The target is a DUF1971 domain-containing protein from Bradyrhizobium sp.

Target sequence: MNEQSELWQAIPPGLPADVVAYGRTPDFTPQTLPAAFKSAHTTKSGVWGLIRVLEGRLSYHLELPHEGSKLVSAGETAPIPPNIPHRVAFVEGGRFFVEFFKKRNP

Starting antibody Fv, with heavy (HC) and light (LC) chains each numbered sequentially: VH: EVQLLESGGGLVQPGGSLRLSCAASGLTFNIYGMTWVRQAPGKGLEWVSGIYPSSDLIYYADSVKGRFTISRDNSKNTLYLQMNSLRAEDTAVYYCAKEYYGFDVIDYWGQGTLVTVSS VL: DIQMTQSPSSLSASVGDRVTITCRSSQGISNYVAWYQQKPEKAPQSLIYAAKYLQSGVPSRFSGSGSGTDFTLTISNLQPEDFATYYCQQYYDDLYTFGGGTKVEIK

Predicted structure:
């Protein structure tokens, strides 16, 4: 078993069925990526992210205790679970955005 | 430069209504959650209501639920608070504030507008 | 409803002092705590998010710590412009709540 297998187990393959989209970031490039996304961070409690890479390649890093990284290429996505500290970095230039999801709360 | 400018405060009798507005500039308004926070004279901060970038997700403090309505018009970069059935305890400075996307924590505050509910 | 209990309610200190303000939540809230500074007759200003990260432009003499239920704001080398009331706030759930505030006064 390698780090990629453990990364896949720590990051689910998709979003839960009971969440709905409520917003997104603007498109980010290497010149526009905020510092907050370059260092360890989490989304708000209960909020899932979905990384959507439009161009190039993005490195998505988990923080302790969930060490690991995942490369996300153009046309691919990766879910960001709540409560897992993570950060992102461009590998081959590019453009991406994050879409945000949470449970509807009437 | 981000600016949030509240307006619509004033003196109103108990049972009356007011509509507060918050004009936002220097930002892409439709990607941020927005909130109202109030402060009664000489008192601390009290969260009132929040609205996500999607107008489908709206939350209220128990003290205002059923009387206040938060809304936003993303085409006008404006947040609103419709306040009905006003009571003396609603007297406060009302602040508009914006949240940072994904973190949903307040990172910027307006200057506030005073609402006085007095007979 | 998540309650935030802030202490002390006020304190007096001299320029150059280190002051510590604490905030306790009624349940575990991980690191979803923010701190705000409010000077007399002014709007609040955002100071710290996620318990420990400084907002842009905040001097490094401010620091935050804590996780779970116990959180601390520390001001090292207190300056005259740090006279203000400080509030903690949870943003763990969608019904944000503030602590009662700590007024920092110069001796």

No binder here was made or tested; all structures and binding effects are predictions.

Round 1 combined HC L57F, HC Y100F and LC S30N. L57 lay against target Y22, K102 and R104, Y100 grazed target P34 and F37, and S30 had no lasting contact. With these swaps, the binder was predicted to bind much like the running best, the starting design, which stayed. F57 additionally reached target V20 and K103, but hydrogen bonds to target Y22 and K44 disappeared elsewhere, perhaps cancelling any gain.

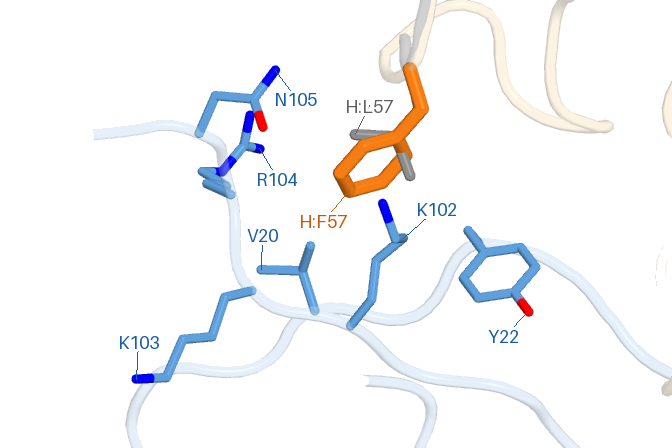
HC L57F is shown near target V20, Y22, K102 and R104, with the old side chain gray, the new one orange and target residues blue. Each close-up shows one of several predicted models, with close polar atoms joined by dashes; the text follows the consensus of the predictions, so the two can differ.

Round 2 tried HC Y52W, LC Y53F and LC D94I. Y52 rested against target Y22 and K102, Y53 brushed target A40, and D94 formed salt bridges with target K44 and K102. The predicted binding verdict was far worse. No reliable complex emerged, and removing the acid between the lysines was one plausible cause.

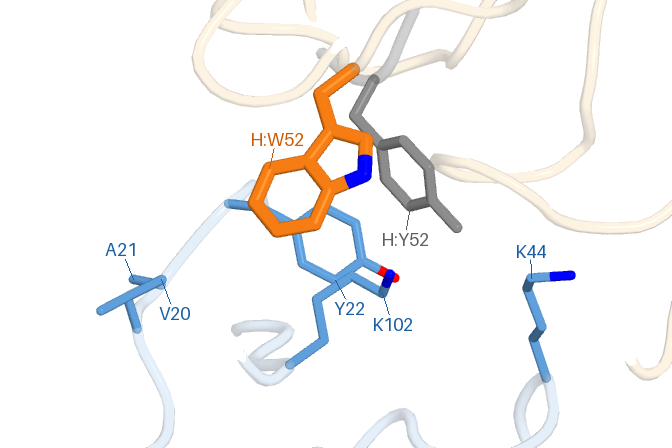
HC Y52W is overlaid on the earlier pose near target Y22 and K102.

Round 3 introduced HC Y52K, HC L57D, LC Y91I and LC Y96R. Y52 and L57 flanked target Y22 and K102, Y91 hydrogen-bonded to target K44 through its backbone, and Y96 skimmed that lysine. Predicted engagement of the target waned sharply. The binder could not be placed reliably, possibly because new positive charges faced the target's lysines.

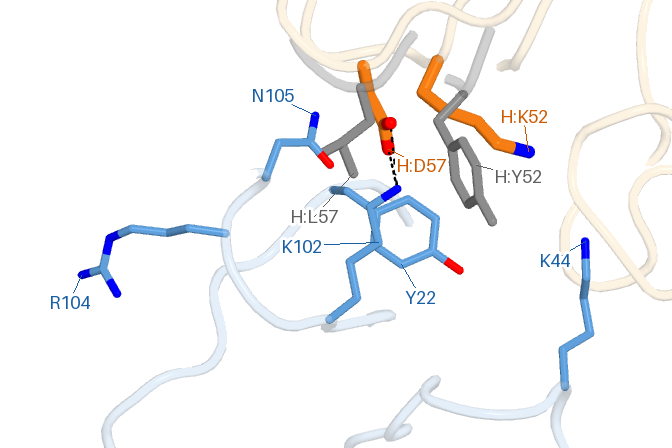
HC L57D and Y52K appear with target Y22, K44, K102 and R104.

Round 4 tested HC Y100F alone, in CDR-H3, where the tyrosine lightly touched target P34 and F37. Removing this hydroxyl left a weaker predicted binder. F100 held no stable contact, and neighbouring HC Y101 and F103 lost target F37 and H41 respectively, suggesting that the loop had resettled.

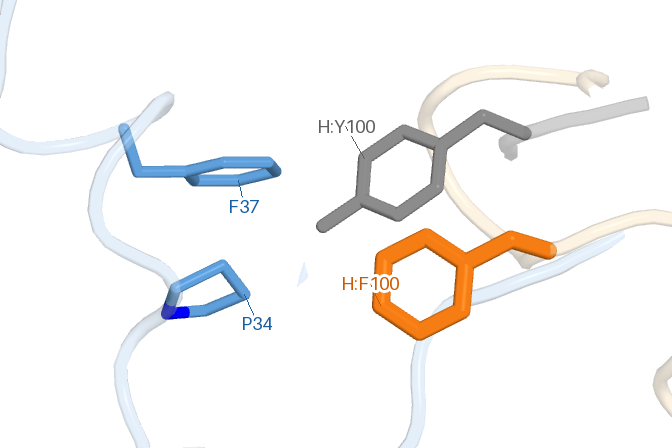
HC Y100F appears with target P34 and F37.

Round 5 combined HC D56Y, HC D104E, LC Y32F and LC D94R. D56 grazed target R104, D104 hydrogen-bonded to target Y22, Y32 to target T43 and N83, and D94 paired with the lysines. The computed verdict on binding was much worse. No dependable pose was found; charge reversal at LC 94 and the lost hydroxyl at LC 32 were both suspects.

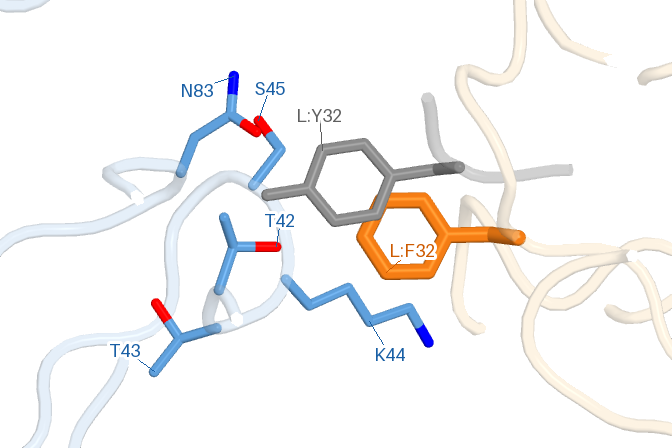
LC Y32F appears with target T43, K44, S45 and N83.

Round 6 made HC F103L, LC Y49R and LC Y53K. F103 sat against target A36 and H41, while Y49 and Y53 brushed target A36 and A40 respectively. Modelled engagement waned. L103 only skimmed target K44, and neither basic residue found a partner, suggesting that aromatic rings suited the short helix and its adjoining loop better.

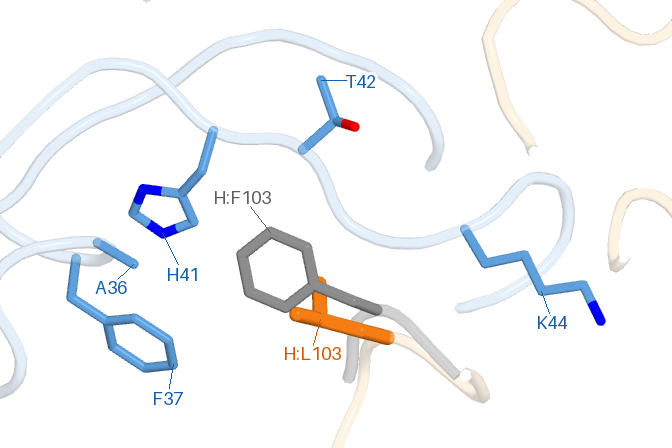
HC F103L appears with target A36, H41 and K44.

Round 7 tried HC Y101I, HC G102D, LC Y32M and LC D94R. Y101 covered target T25, P26, F28 and F37, and G102 shared a backbone hydrogen bond with target K44. Y32 bonded to target T43 and N83, and D94 bridged the lysines. These swaps gave a far weaker predicted binder. With no credible complex, blame could not be assigned, although arginine again replaced a well-paired acid.

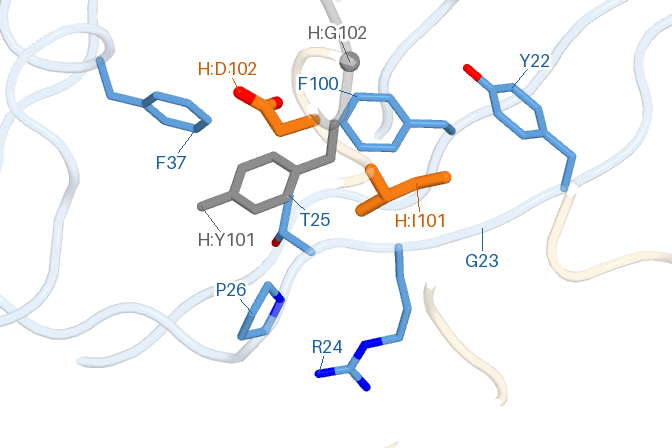
HC Y101I and G102D appear with target Y22, T25, P26 and F37.

Round 8 introduced HC S54T, D56S and L57K with LC D94R. S54 made a backbone hydrogen bond with target Y22, D56 grazed target R104, L57 lay on target Y22, K102 and R104, and D94 held its salt bridges. The predicted verdict was far worse. The pose was uncertain, but adding positive charge and removing acids probably clashed with this basic surface.

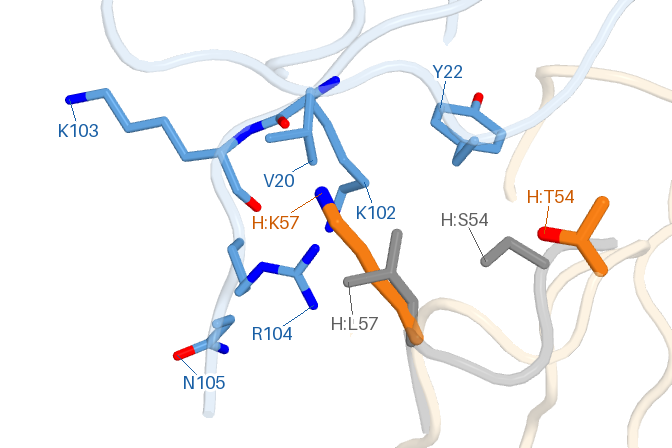
HC L57K and S54T are overlaid on the earlier pose near target Y22, K102 and R104.

Round 9 isolated LC S30N, at a CDR-L1 position with no regular target contact. Predicted engagement declined. N30 found no partner either, and the backbones of HC G102 and LC Y91 lost their hydrogen bonds to target K44, for no evident local reason.

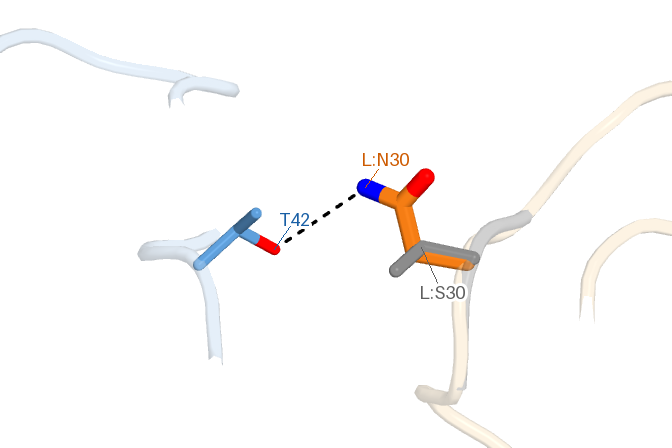
LC S30N appears near target T42, with the old binder overlaid on the new pose.

Round 10 tested HC I106V, at a CDR-H3 residue that stayed clear of the target. With valine swapped in, the binder was predicted to be weaker. V106 also made no contact, while HC Y101 lost target F37 and HC G102 its bond to target K44. The larger isoleucine may have supported the loop.

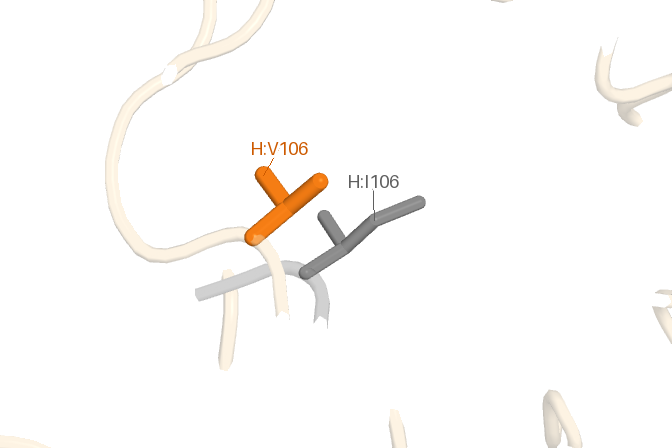
HC I106V is shown with no target residue close enough to draw.

Round 11 changed CDR-L3 with LC Y92D, D93N, D94N and Y96K. Y92 leaned on target S45, the D93 backbone bonded to target K44, D94 paired with target K44 and K102, and Y96 skimmed K44. The computed binding verdict was worse. N94 hydrogen-bonded to target K102 but could not form salt bridges, and K96 put a like charge beside target K44, probably spoiling the electrostatic fit.

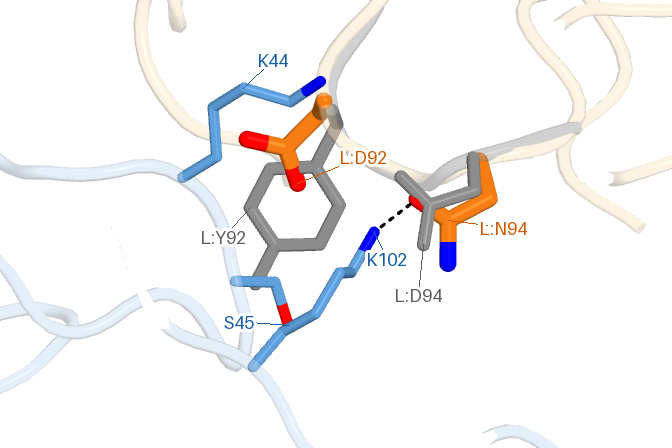
LC Y92D and D94N appear with target K44, S45 and K102, with the old binder overlaid on the new pose.

Round 12 combined HC I31D, P53F and Y101I with LC D94W. I31 touched target P26, P53 touched target Y22, Y101 covered the patch around target F28, and D94 bridged the lysines. Modelled engagement fell. The pose shifted, leaving D31, F53 and I101 with little or no contact. W94 lay against target Y22, K44, V47 and K102, but this apparently did not offset the losses.

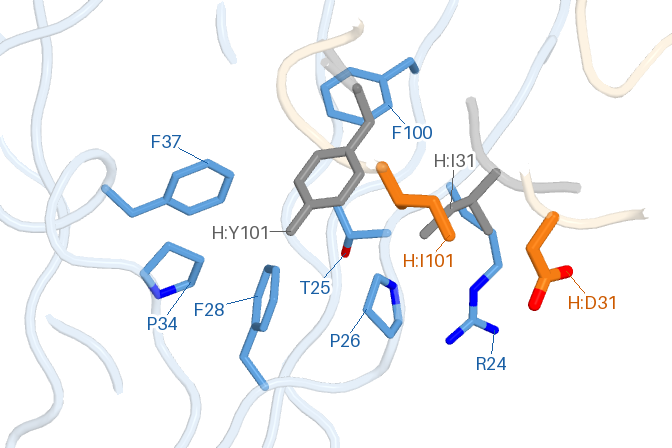
HC Y101I and I31D appear with target R24, P26, F28 and F37.

Round 13 made HC S54N, HC Y101P, LC S30N and LC Y91A. S54 bonded to the backbone of target Y22, Y101 covered target T25, P26, F28 and F37, S30 was free, and the Y91 backbone bonded to target K44. These swaps gave a stronger predicted binder, which became the running best. N54 hydrogen-bonded to the backbone of target A21, P101 settled against target R24 and T25, and A91 only grazed target K44. N30 now bonded to target T42 and N83. Since S30N alone had fared worse, its new bonds probably depended on the accompanying changes.

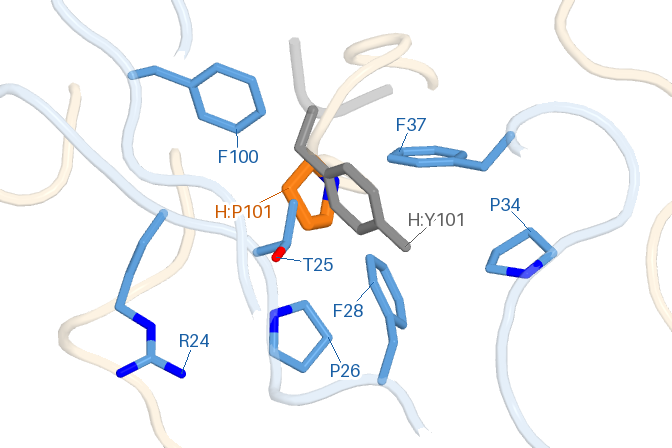
HC Y101P appears with target R24, T25, P26 and F37.

Round 14 tested HC L57F alone, where the leucine now touched target Y22 and K102. The predicted verdict improved, and the change was kept. F57 retained those contacts and added target V20 and R104. The broader ring probably covered more of the strand surface and the nonpolar stems of the basic side chains, a benefit that other changes may have masked in round 1.

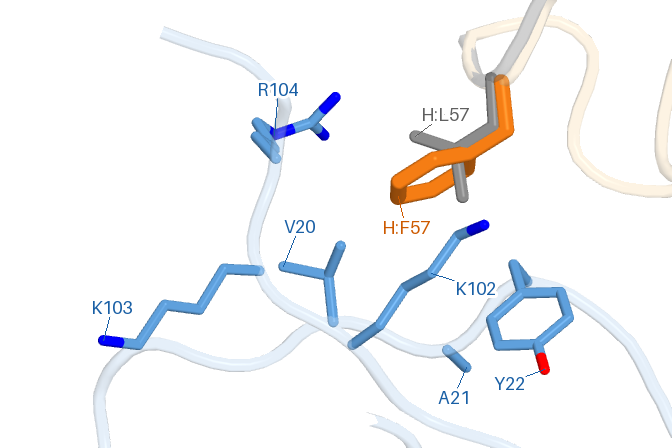
HC L57F appears with target V20, Y22, K102 and R104.

Round 15 tried HC I58T, HC V105S and LC Y32H. Neither HC residue had a persistent contact, while Y32 bonded to the backbone of target T42 and K44. Predicted engagement intensified, and all three were carried forward. H32 hydrogen-bonded to the backbone of target T42 and T43 and to the T42 side chain, the T58 backbone bonded to target N105, and S105 stayed free. A compact polar ring may have suited the threonine loop, though no change was isolated.

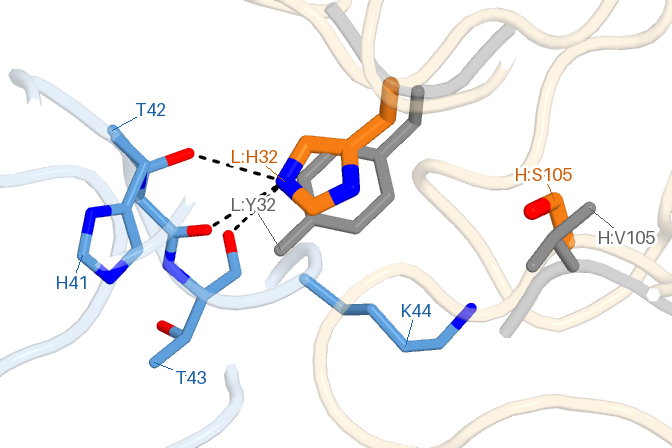
LC Y32H and HC V105S appear with target T42, T43 and K44.

Round 16 combined HC P53L with the reversions HC P101Y and LC H32Y. P53 touched target G23, P101 touched target R24 and T25, and H32 bonded to target T42 and T43. Swapping these in gave a weaker predicted binder. L53 gained a backbone bond to target Y22, but Y101 rested only on target P26 and Y32 lacked histidine's bond to the T42 side chain. Either reversion could have contributed.

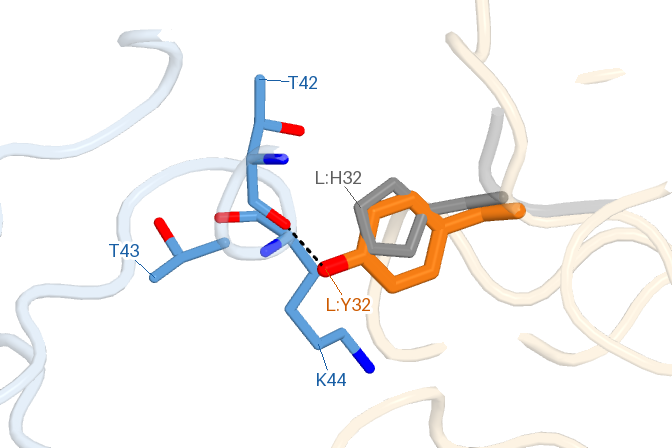
LC H32Y appears with target T42, T43 and K44.

Round 17 tested LC D93Y, where the aspartate bonded to target K44 through its backbone. The predicted verdict was about steady, and the running best stayed. Y93 lay against target S45, and HC Y52 gained a bond to target K44 as LC 91 and 93 lost theirs. The charge at LC 93 therefore seemed dispensable.

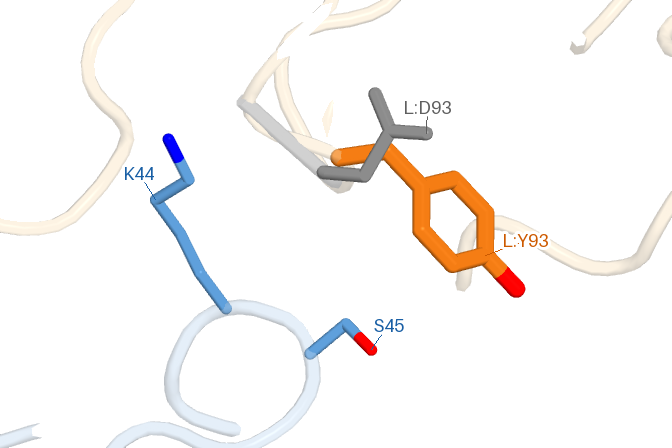
LC D93Y appears with target K44 and S45.

The best design came from round 15 and carried HC S54N, L57F, I58T, Y101P and V105S with LC S30N, Y32H and Y91A. It was predicted to bind far better than the start, with a confidently modelled interface.

Final sequence: VH: EVQLLESGGGLVQPGGSLRLSCAASGLTFNIYGMTWVRQAPGKGLEWVSGIYPNSDFTYYADSVKGRFTISRDNSKNTLYLQMNSLRAEDTAVYYCAKEYPGFDSIDYWGQGTLVTVSS VL: DIQMTQSPSSLSASVGDRVTITCRSSQGINNHVAWYQQKPEKAPQSLIYAAKYLQSGVPSRFSGSGSGTDFTLTISNLQPEDFATYYCQQAYDDLYTFGGGTKVEIK

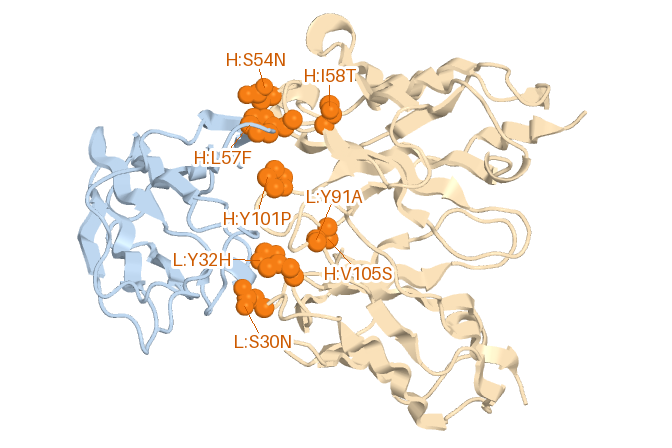
The final complex is shown with the target pale blue, the binder pale orange and the changed side chains as orange spheres.

The predictions favor an acid at LC 94, between target K44 and K102, with CDR-L3 also hydrogen-bonding to K44. Every variant lacking that acid fared worse, although each carried other changes. They favor phenylalanine at HC 57 over target V20, Y22 and K102, the only improvement traced to a single change. Less certainly, they favor hydrogen-bonding side chains at HC 54 for the target A21 backbone and at LC 30 and 32 for target T42, T43 and N83, together with proline at HC 101 against target R24 and T25. Aromatic rings at HC 100, HC 103, LC 49 and LC 53 appear to suit target P34 through F37. The predictions argue against adding positive charge near the target's lysines and against trimming HC Y100 or I106, which mattered despite having little or no direct contact.